Side-chain replacements in a minibinder against an archaeal HEPN domain protein

A phenylalanine in a loop marks this site on the target, a HEPN domain-containing protein from Archaea. A lysine sits next to it, and the flanking helices add a mix of hydrophobic and polar side chains.

Target sequence: MDWRECYKKGFVKEISWDKGKFTSFLEIKESKIEAAEVLPEKFYYSKITLLYDALRILLEIIALKNGYKIYNHECYTAFLKEILNLSREADEFDKIRKIRNSINYYGKKISIEEGKLVIKKIKELIKRFENFIEI

Starting binder, 82 residues: SRNLDRAFEAYANGDEEAFKRYADQISPDALEELLADLAAAYPGDDAIKQAAEQFKGQSPEEKTEDKLSVIEVLRFMIKLHQ

Folding the sequences together gives this model.
């Protein structure tokens, strides 16, 4: 789904800056990262869910800074690719979103080694996007 | 439970020794029951559900090893719902 379709389907809304939302989202994101860091590696399903939630909230913060509210996770891929010109990061986010959906909604089982790789990729994206909002 | 509340207060104050002292008095079985109760209370929270399932599936030795880390995480998870 491209950015135009996201708009047409009502998955994107133009919004004004809101410092209170920014502060609240940042606190929630940091709490989810901290919880994931404290969990032992054997809890990799829970760690993936927490880190994915943090990543999505981070993208919500970036969208807010650009004047958007995005209601659909797939439309964050279009936002990254078409509005921010971050095609590599958009493709990586899209792969992670599909993995998280497979685990959480379709009952996919993965090994701890597969889980470690997914966790590493999510952390890399979080770091990449955190540097983006600092600039 | 009182020991859980005291553990959370100690953690929030940066008192690791008190945190460990109160958390050590919470049995792995009590923690497992609390995780199950939280998963039932917040059924839309996949992270809580997955943590409860993964903790339940561990050996008694692993539950003892992981208890303090799981109690720390519960503090963050509960705060997110408040």
């Amino acid at each position: 789904m491209d950015w135009r379709e996201c708009y047409k389907k009502g998955f994107v809304k133009e919004i004004s800056w809101d410092k209170g939302k920014f502060t609240s989202f940042l606190e929630i994101k940091e709490s989810k990262i901290e919880a994931a860091e404290v969990l032992p590696e054997k809890f990799y399903y829970s760690k993936i869910t927490l880190l994915y939630d943090a990543l999505r909230i981070l993208l919500e913060i970036i969208a807010l800074k650009n004047g958007y509210k995005i209601y659909n996770h797939e439309c964050y891929t279009a936002f990254l690719k078409e509005i921010l010109n971050l095609s590599r990061e958009a493709d990586e986010f899209d792969k992670i979103r599909k993995i998280r959906n497979s685990i959480n909604y379709y009952g996919k089982k993965i090994s701890i080694e597969e889980g470690k790789l997914v966790i590493k990729k999510i952390k890399e994206l979080i770091k990449r996007f955190e540097n983006f909002i600092e600039i | 439970s009182r020991n859980l509340d005291r553990a959370f207060e100690a953690y929030a104050n940066g008192d690791e020794e008190a945190f460990k002292r109160y958390a050590d008095q919470i049995s792995p079985d009590a923690l497992e029951e609390l995780l199950a109760d939280l998963a039932a209370a917040y059924p839309g929270d996949d992270a809580i559900k997955q943590a409860a399932e993964q903790f339940k599936g561990q050996s008694p030795e692993e539950k003892t090893e992981d208890k303090l880390s799981v109690i720390e995480v519960l503090r963050f998870m509960i705060k997110l719902h408040q």

Every structure here is predicted, and every binding outcome is inferred from those models without any measurement.

At the start, binder Gln54 and Phe55 in helix 4, Gln58 in the following loop, and Asp66 and Val70 in helix 5 surround target Phe43. The rest of helix 5 runs along the target from Pro40 to Ile28. Each mutant is made from the current lead, initially this design, and compared with it.

Changing binder glutamine 54 to histidine comes out behind in the prediction. The glutamine rests against target Phe43 and Tyr45, whereas the mutant cannot be placed reliably on the target.

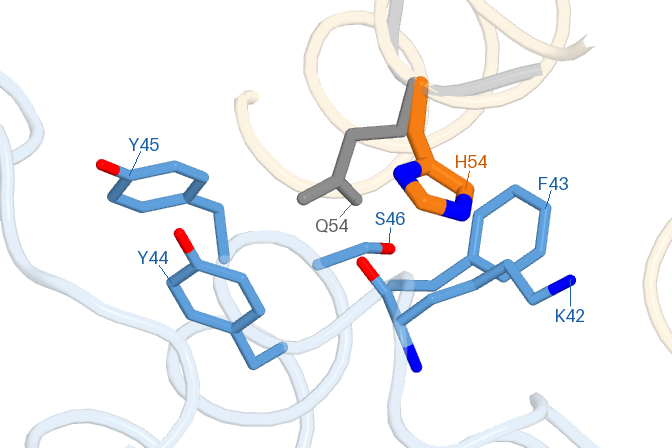
Binder glutamine 54 to histidine, overlaid on the earlier pose near target Phe43 and Tyr45, with the old side chain gray, the new one orange and target residues blue. Only one of the repeated predictions is pictured each time, with dashes for its possible hydrogen bonds; the discussion ignores those that don't recur across predictions.

Binder glutamine 54 to tyrosine also underperforms in silico. Again there is no trustworthy bound arrangement to inspect. A ring may fit beside target Phe43 less readily than a flexible amide does, and Gln54 stays.

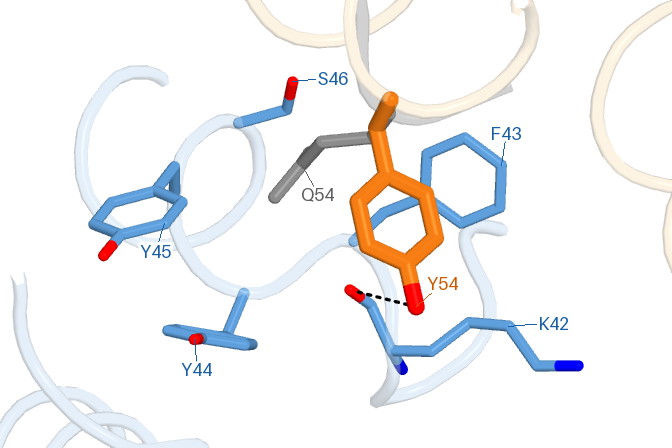
Binder glutamine 54 to tyrosine, beside target Lys42 through Ser46.

Replacing binder phenylalanine 76 with isoleucine is computed to be highly favorable. The ring lies against target Glu34 and Ala35; isoleucine keeps both and adds Ser31. Elsewhere, binder Gln54 gains hydrogen bonds to the backbone of target Lys42 and Ser46, while binder Leu80 loses target Lys32. The smaller side chain probably lets the helices settle together better. This mutant becomes the current lead.

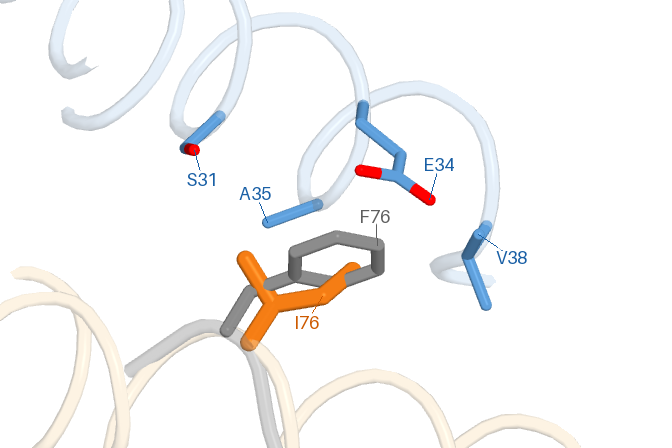
Binder phenylalanine 76 to isoleucine, facing target Ser31, Glu34, Ala35 and Val38.

Binder glutamate 65 to isoleucine, paired with leucine 80 to aspartate, falls far behind in the prediction. The binder sits differently, and position 65, previously without a steady partner, meets target Asn101 and Tyr105. Asp80 gives up the leucine's contacts with target Ile28 and Ser31. A charge is plausibly unwelcome beside that isoleucine, but either replacement could be responsible.

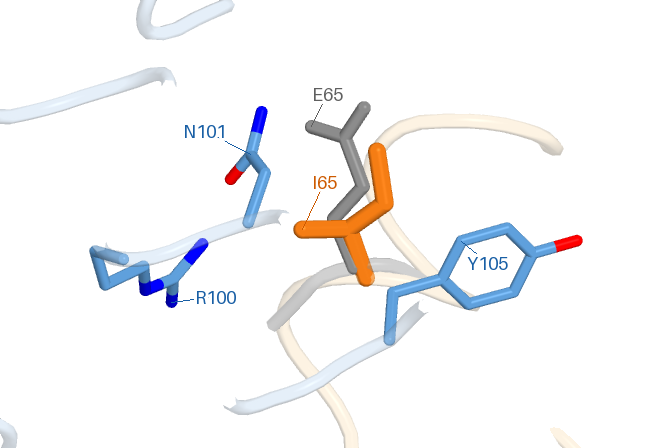
Binder glutamate 65 to isoleucine near target Arg100, Asn101 and Tyr105, with the old binder overlaid on the new pose.

Together, binder aspartate 66 to glycine and valine 73 to isoleucine underperform badly in silico, yielding no dependable complex. In the current lead, Asp66 forms a salt bridge with target Lys42 and touches Pro40 and Phe43, while Val73 meets target Ala35, Val38 and Leu39. Glycine removes that charge and may loosen helix 5, though its effect cannot be separated from the isoleucine's.

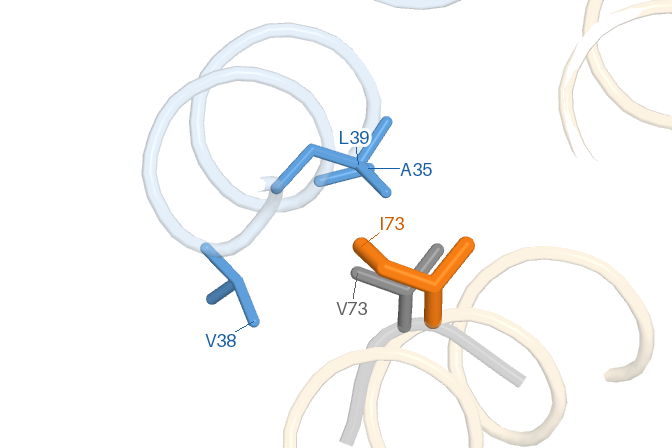
Binder valine 73 to isoleucine, with target Ala35, Val38 and Leu39.

With binder valine 73 changed to phenylalanine, the design comes out ahead in the prediction. The ring keeps target Ala35 and Leu39 but not Val38, whose backbone now forms a hydrogen bond with binder Ser69. Binder Ala51 reaches target Phe43, and binder Gln54 trades its backbone hydrogen bonds and its contact with target Tyr45 for packing against Lys42. A larger hydrophobic group seems to fill this patch better. Phe73 joins Ile76 in the current lead.

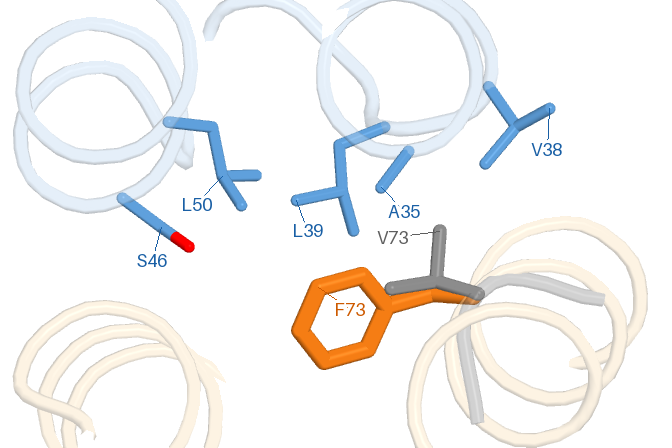
Binder valine 73 to phenylalanine, among target Ala35, Val38, Leu39, Ser46 and Leu50.

In binder helix 1, tyrosine 11 to valine is computed to be neutral. The tyrosine only grazes target Glu34 and the valine has no lasting contact, so there appears to be little to lose. Tyr11 is retained.

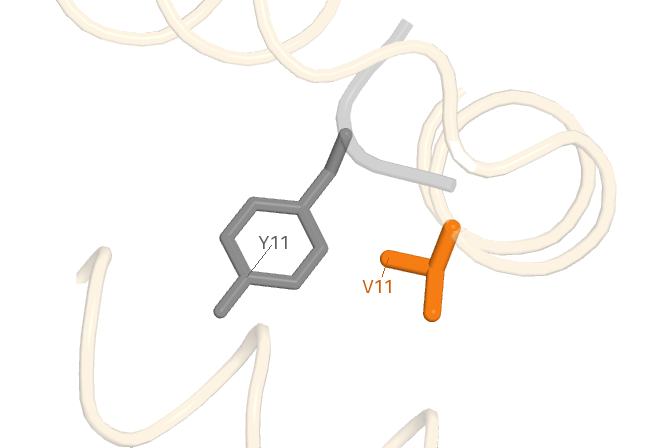
Binder tyrosine 11 to valine, with the old binder overlaid on the new pose and no target residue near enough to draw.

Binder isoleucine 76 to leucine comes out level in the prediction and is not adopted. Leucine still covers target Glu34, Ala35 and Val38, missing only Ser31, which suggests that the serine contact is dispensable.

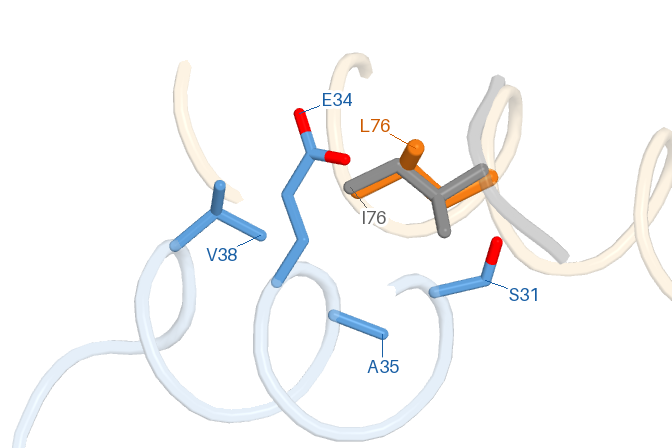
Binder isoleucine 76 to leucine, opposite target Ser31, Glu34, Ala35 and Val38.

The combination of binder alanine 47 to glutamine and serine 69 to tryptophan is computed to be strongly unfavorable. Ala47 nestles against target Thr49 and Leu50, with a backbone hydrogen bond to Ser46, and Ser69 lies between target Val38 and Pro40. The mutant has no credible placement. Both replacements add bulk where the proteins approach closely, so crowding at either site is a reasonable guess.

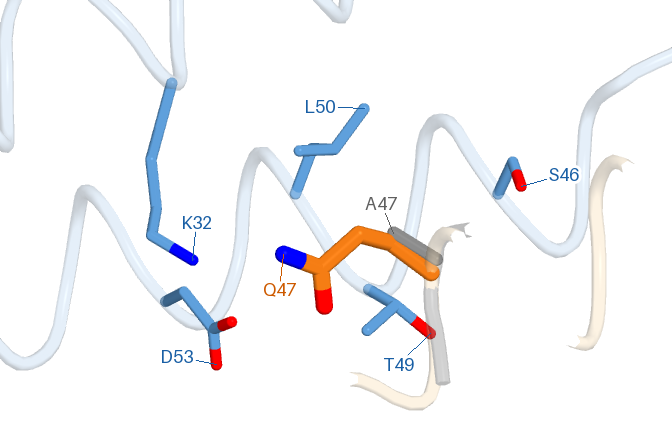
Binder alanine 47 to glutamine, near target Ser46, Thr49 and Leu50.

A mutant combining binder glutamate 72 to lysine and isoleucine 76 to threonine outperforms the current lead in silico. Lys72 leans on target Val38 as the glutamate does. Thr76 keeps target Glu34 and Ala35 but releases Ser31 and Val38. Binder Tyr11 gains a hydrogen bond to target Glu34, and binder Val70 loses target Phe43. More polar, less negative surroundings may suit that glutamate, although neither replacement is tested alone. Both are carried forward.

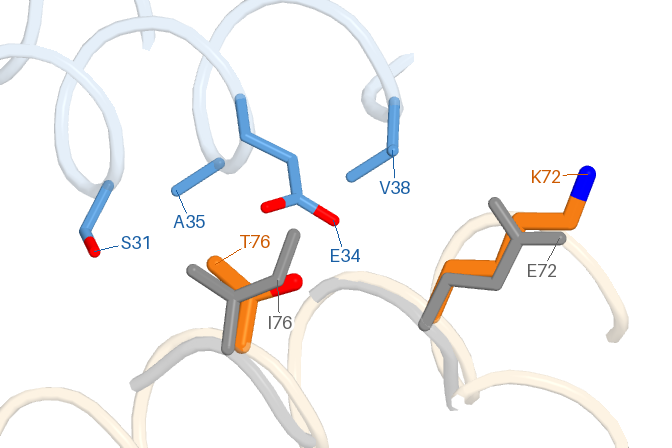
Binder isoleucine 76 to threonine and glutamate 72 to lysine, alongside target Ser31, Glu34, Ala35 and Val38.

Switching binder glutamate 65 to tyrosine makes no appreciable difference in the prediction. The glutamate merely brushes target Lys42, and the tyrosine finds no steady partner. The position looks peripheral, and Glu65 remains.

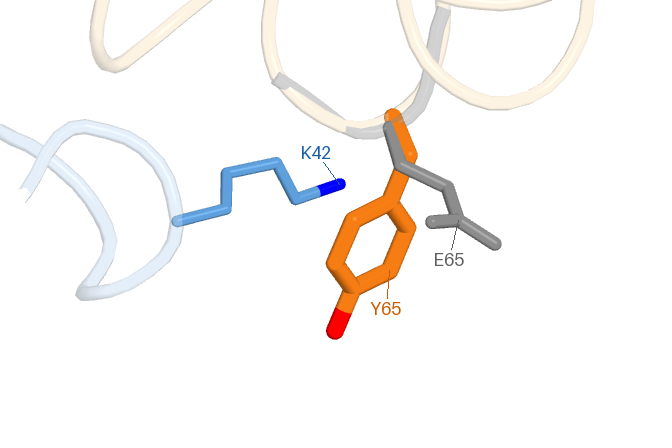
Binder glutamate 65 to tyrosine, near target Lys42.

Binder phenylalanine 73 to arginine underperforms by a wide margin in silico, with no reliable bound model. The likely cost is putting a charged group where the ring covers nonpolar target Ala35 and Leu39.

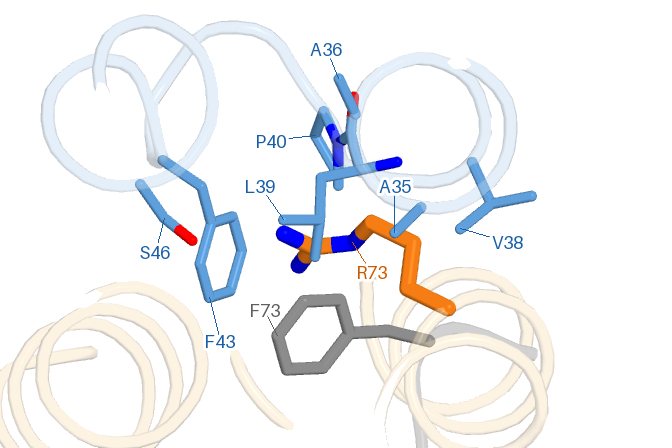
Binder phenylalanine 73 to arginine, overlaid on the earlier pose near target Ala35, Val38, Leu39 and Phe43.

Binder glutamate 62 to valine with phenylalanine 73 to threonine comes out far behind in the prediction. Val62 touches target Lys42 but cannot keep the salt bridge. Thr73 still meets target Ala35 and Leu39, adding a hydrogen bond to the alanine's backbone. Binder Asp46 picks up target Arg100 and Tyr105, while binder Gln50, Ala51 and Gln54 lose their respective links to target Thr49, Phe43 and Lys42. The lost charge pair, the lost ring, or both may outweigh the gains.

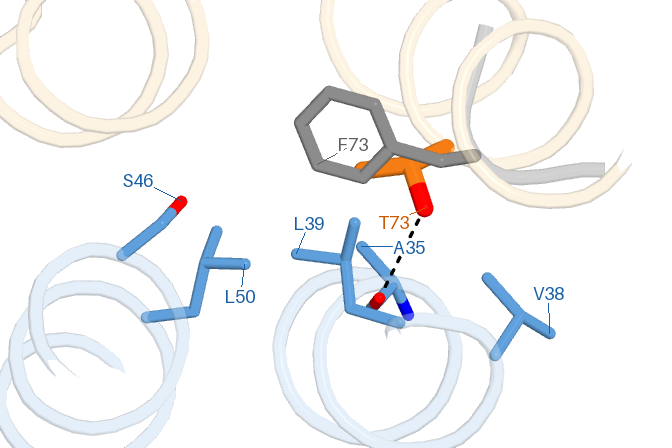
Binder phenylalanine 73 to threonine, with target Ala35, Val38, Leu39, Ser46 and Leu50.

In the binder's loop, glutamine 58 to methionine ties with the current lead in silico. Methionine turns a glancing touch on target Lys42 and Phe43 into fuller packing, and binder Ala51 gains a backbone hydrogen bond to target Ser46. The contacts do not explain why this brings no benefit. Gln58 is kept.

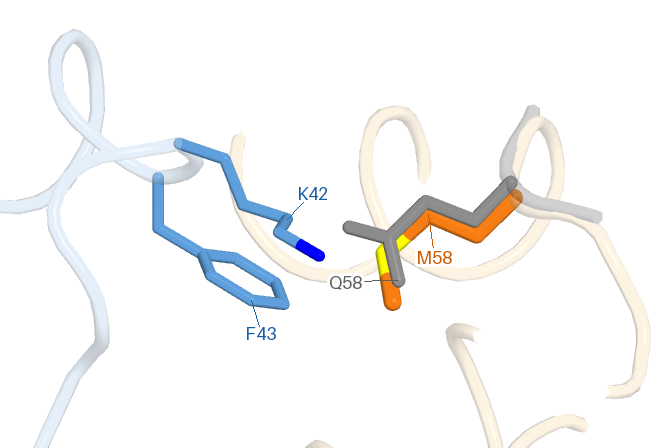
Binder glutamine 58 to methionine, beside target Lys42 and Phe43.

Changing binder phenylalanine 55 to leucine is computed to be about neutral and is not carried forward. Either side chain rests on target Phe43, although binder Asp66 loses target Pro40 in the mutant. An aliphatic group apparently serves as well as a ring here.

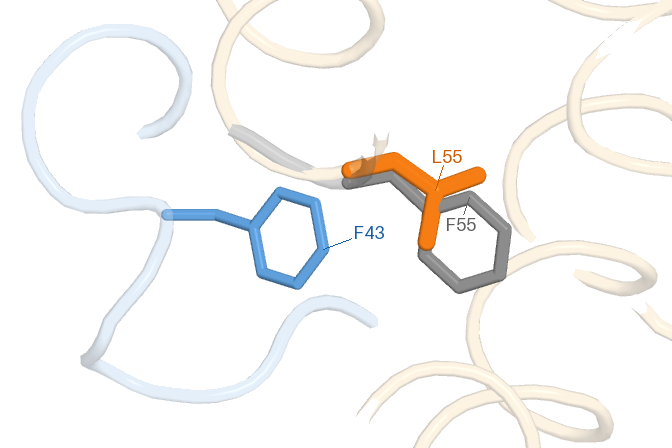
Binder phenylalanine 55 to leucine, against target Phe43.

Binder aspartate 46 to leucine draws even in the prediction, leaving the current lead unchanged. The aspartate skims target Thr49 and Asn104, and the leucine sits more firmly on Asn104. A hydrophobic contact with this polar residue probably offers little.

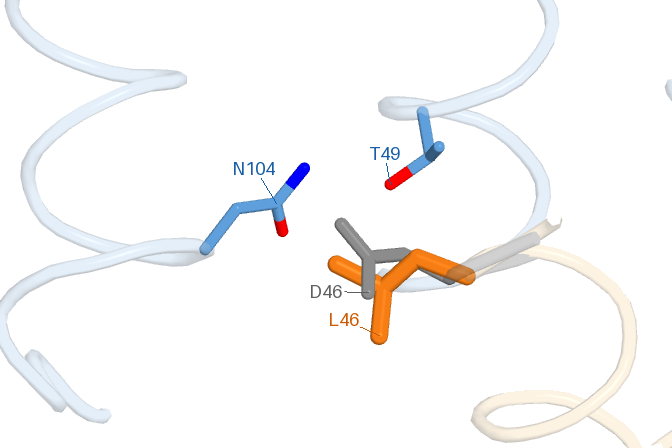
Binder aspartate 46 to leucine, near target Thr49 and Asn104.

The best design overall differs from the start by Lys72, Phe73 and Thr76, all in helix 5. It comes out far ahead of the start in the prediction, with a confidently modelled interface.

Final binder: SRNLDRAFEAYANGDEEAFKRYADQISPDALEELLADLAAAYPGDDAIKQAAEQFKGQSPEEKTEDKLSVIKFLRTMIKLHQ

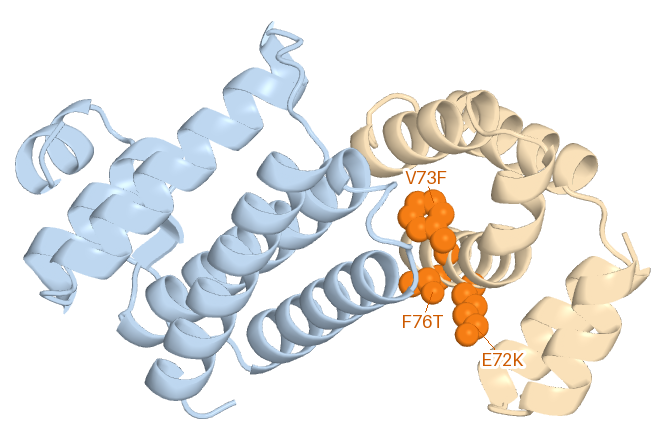
The final complex, with the target pale blue, the binder pale orange and the side chains that differ from the start as orange spheres.

The predictions favor a binder that surrounds target Phe43 and lays a helix along the stretch from Ile28 to Pro40. Binder position 73 does best with a large hydrophobic side chain over target Ala35 and Leu39: phenylalanine beats valine, and arginine fares very poorly. Position 76 prefers something smaller than phenylalanine, either isoleucine or leucine or, better still, threonine together with Lys72. Around target Phe43, the models favor glutamine over histidine or tyrosine at binder position 54 and accept phenylalanine or leucine at 55.

On the less certain evidence of paired replacements, the predictions also favor keeping acidic Glu62 and Asp66 opposite target Lys42, small side chains at binder positions 47 and 69, and nonpolar Leu80 against target Ile28. Removing those charges, enlarging those small residues or charging position 80 is best avoided. The single replacements tried at binder positions 11, 46, 58 and 65 leave predicted binding about where it is.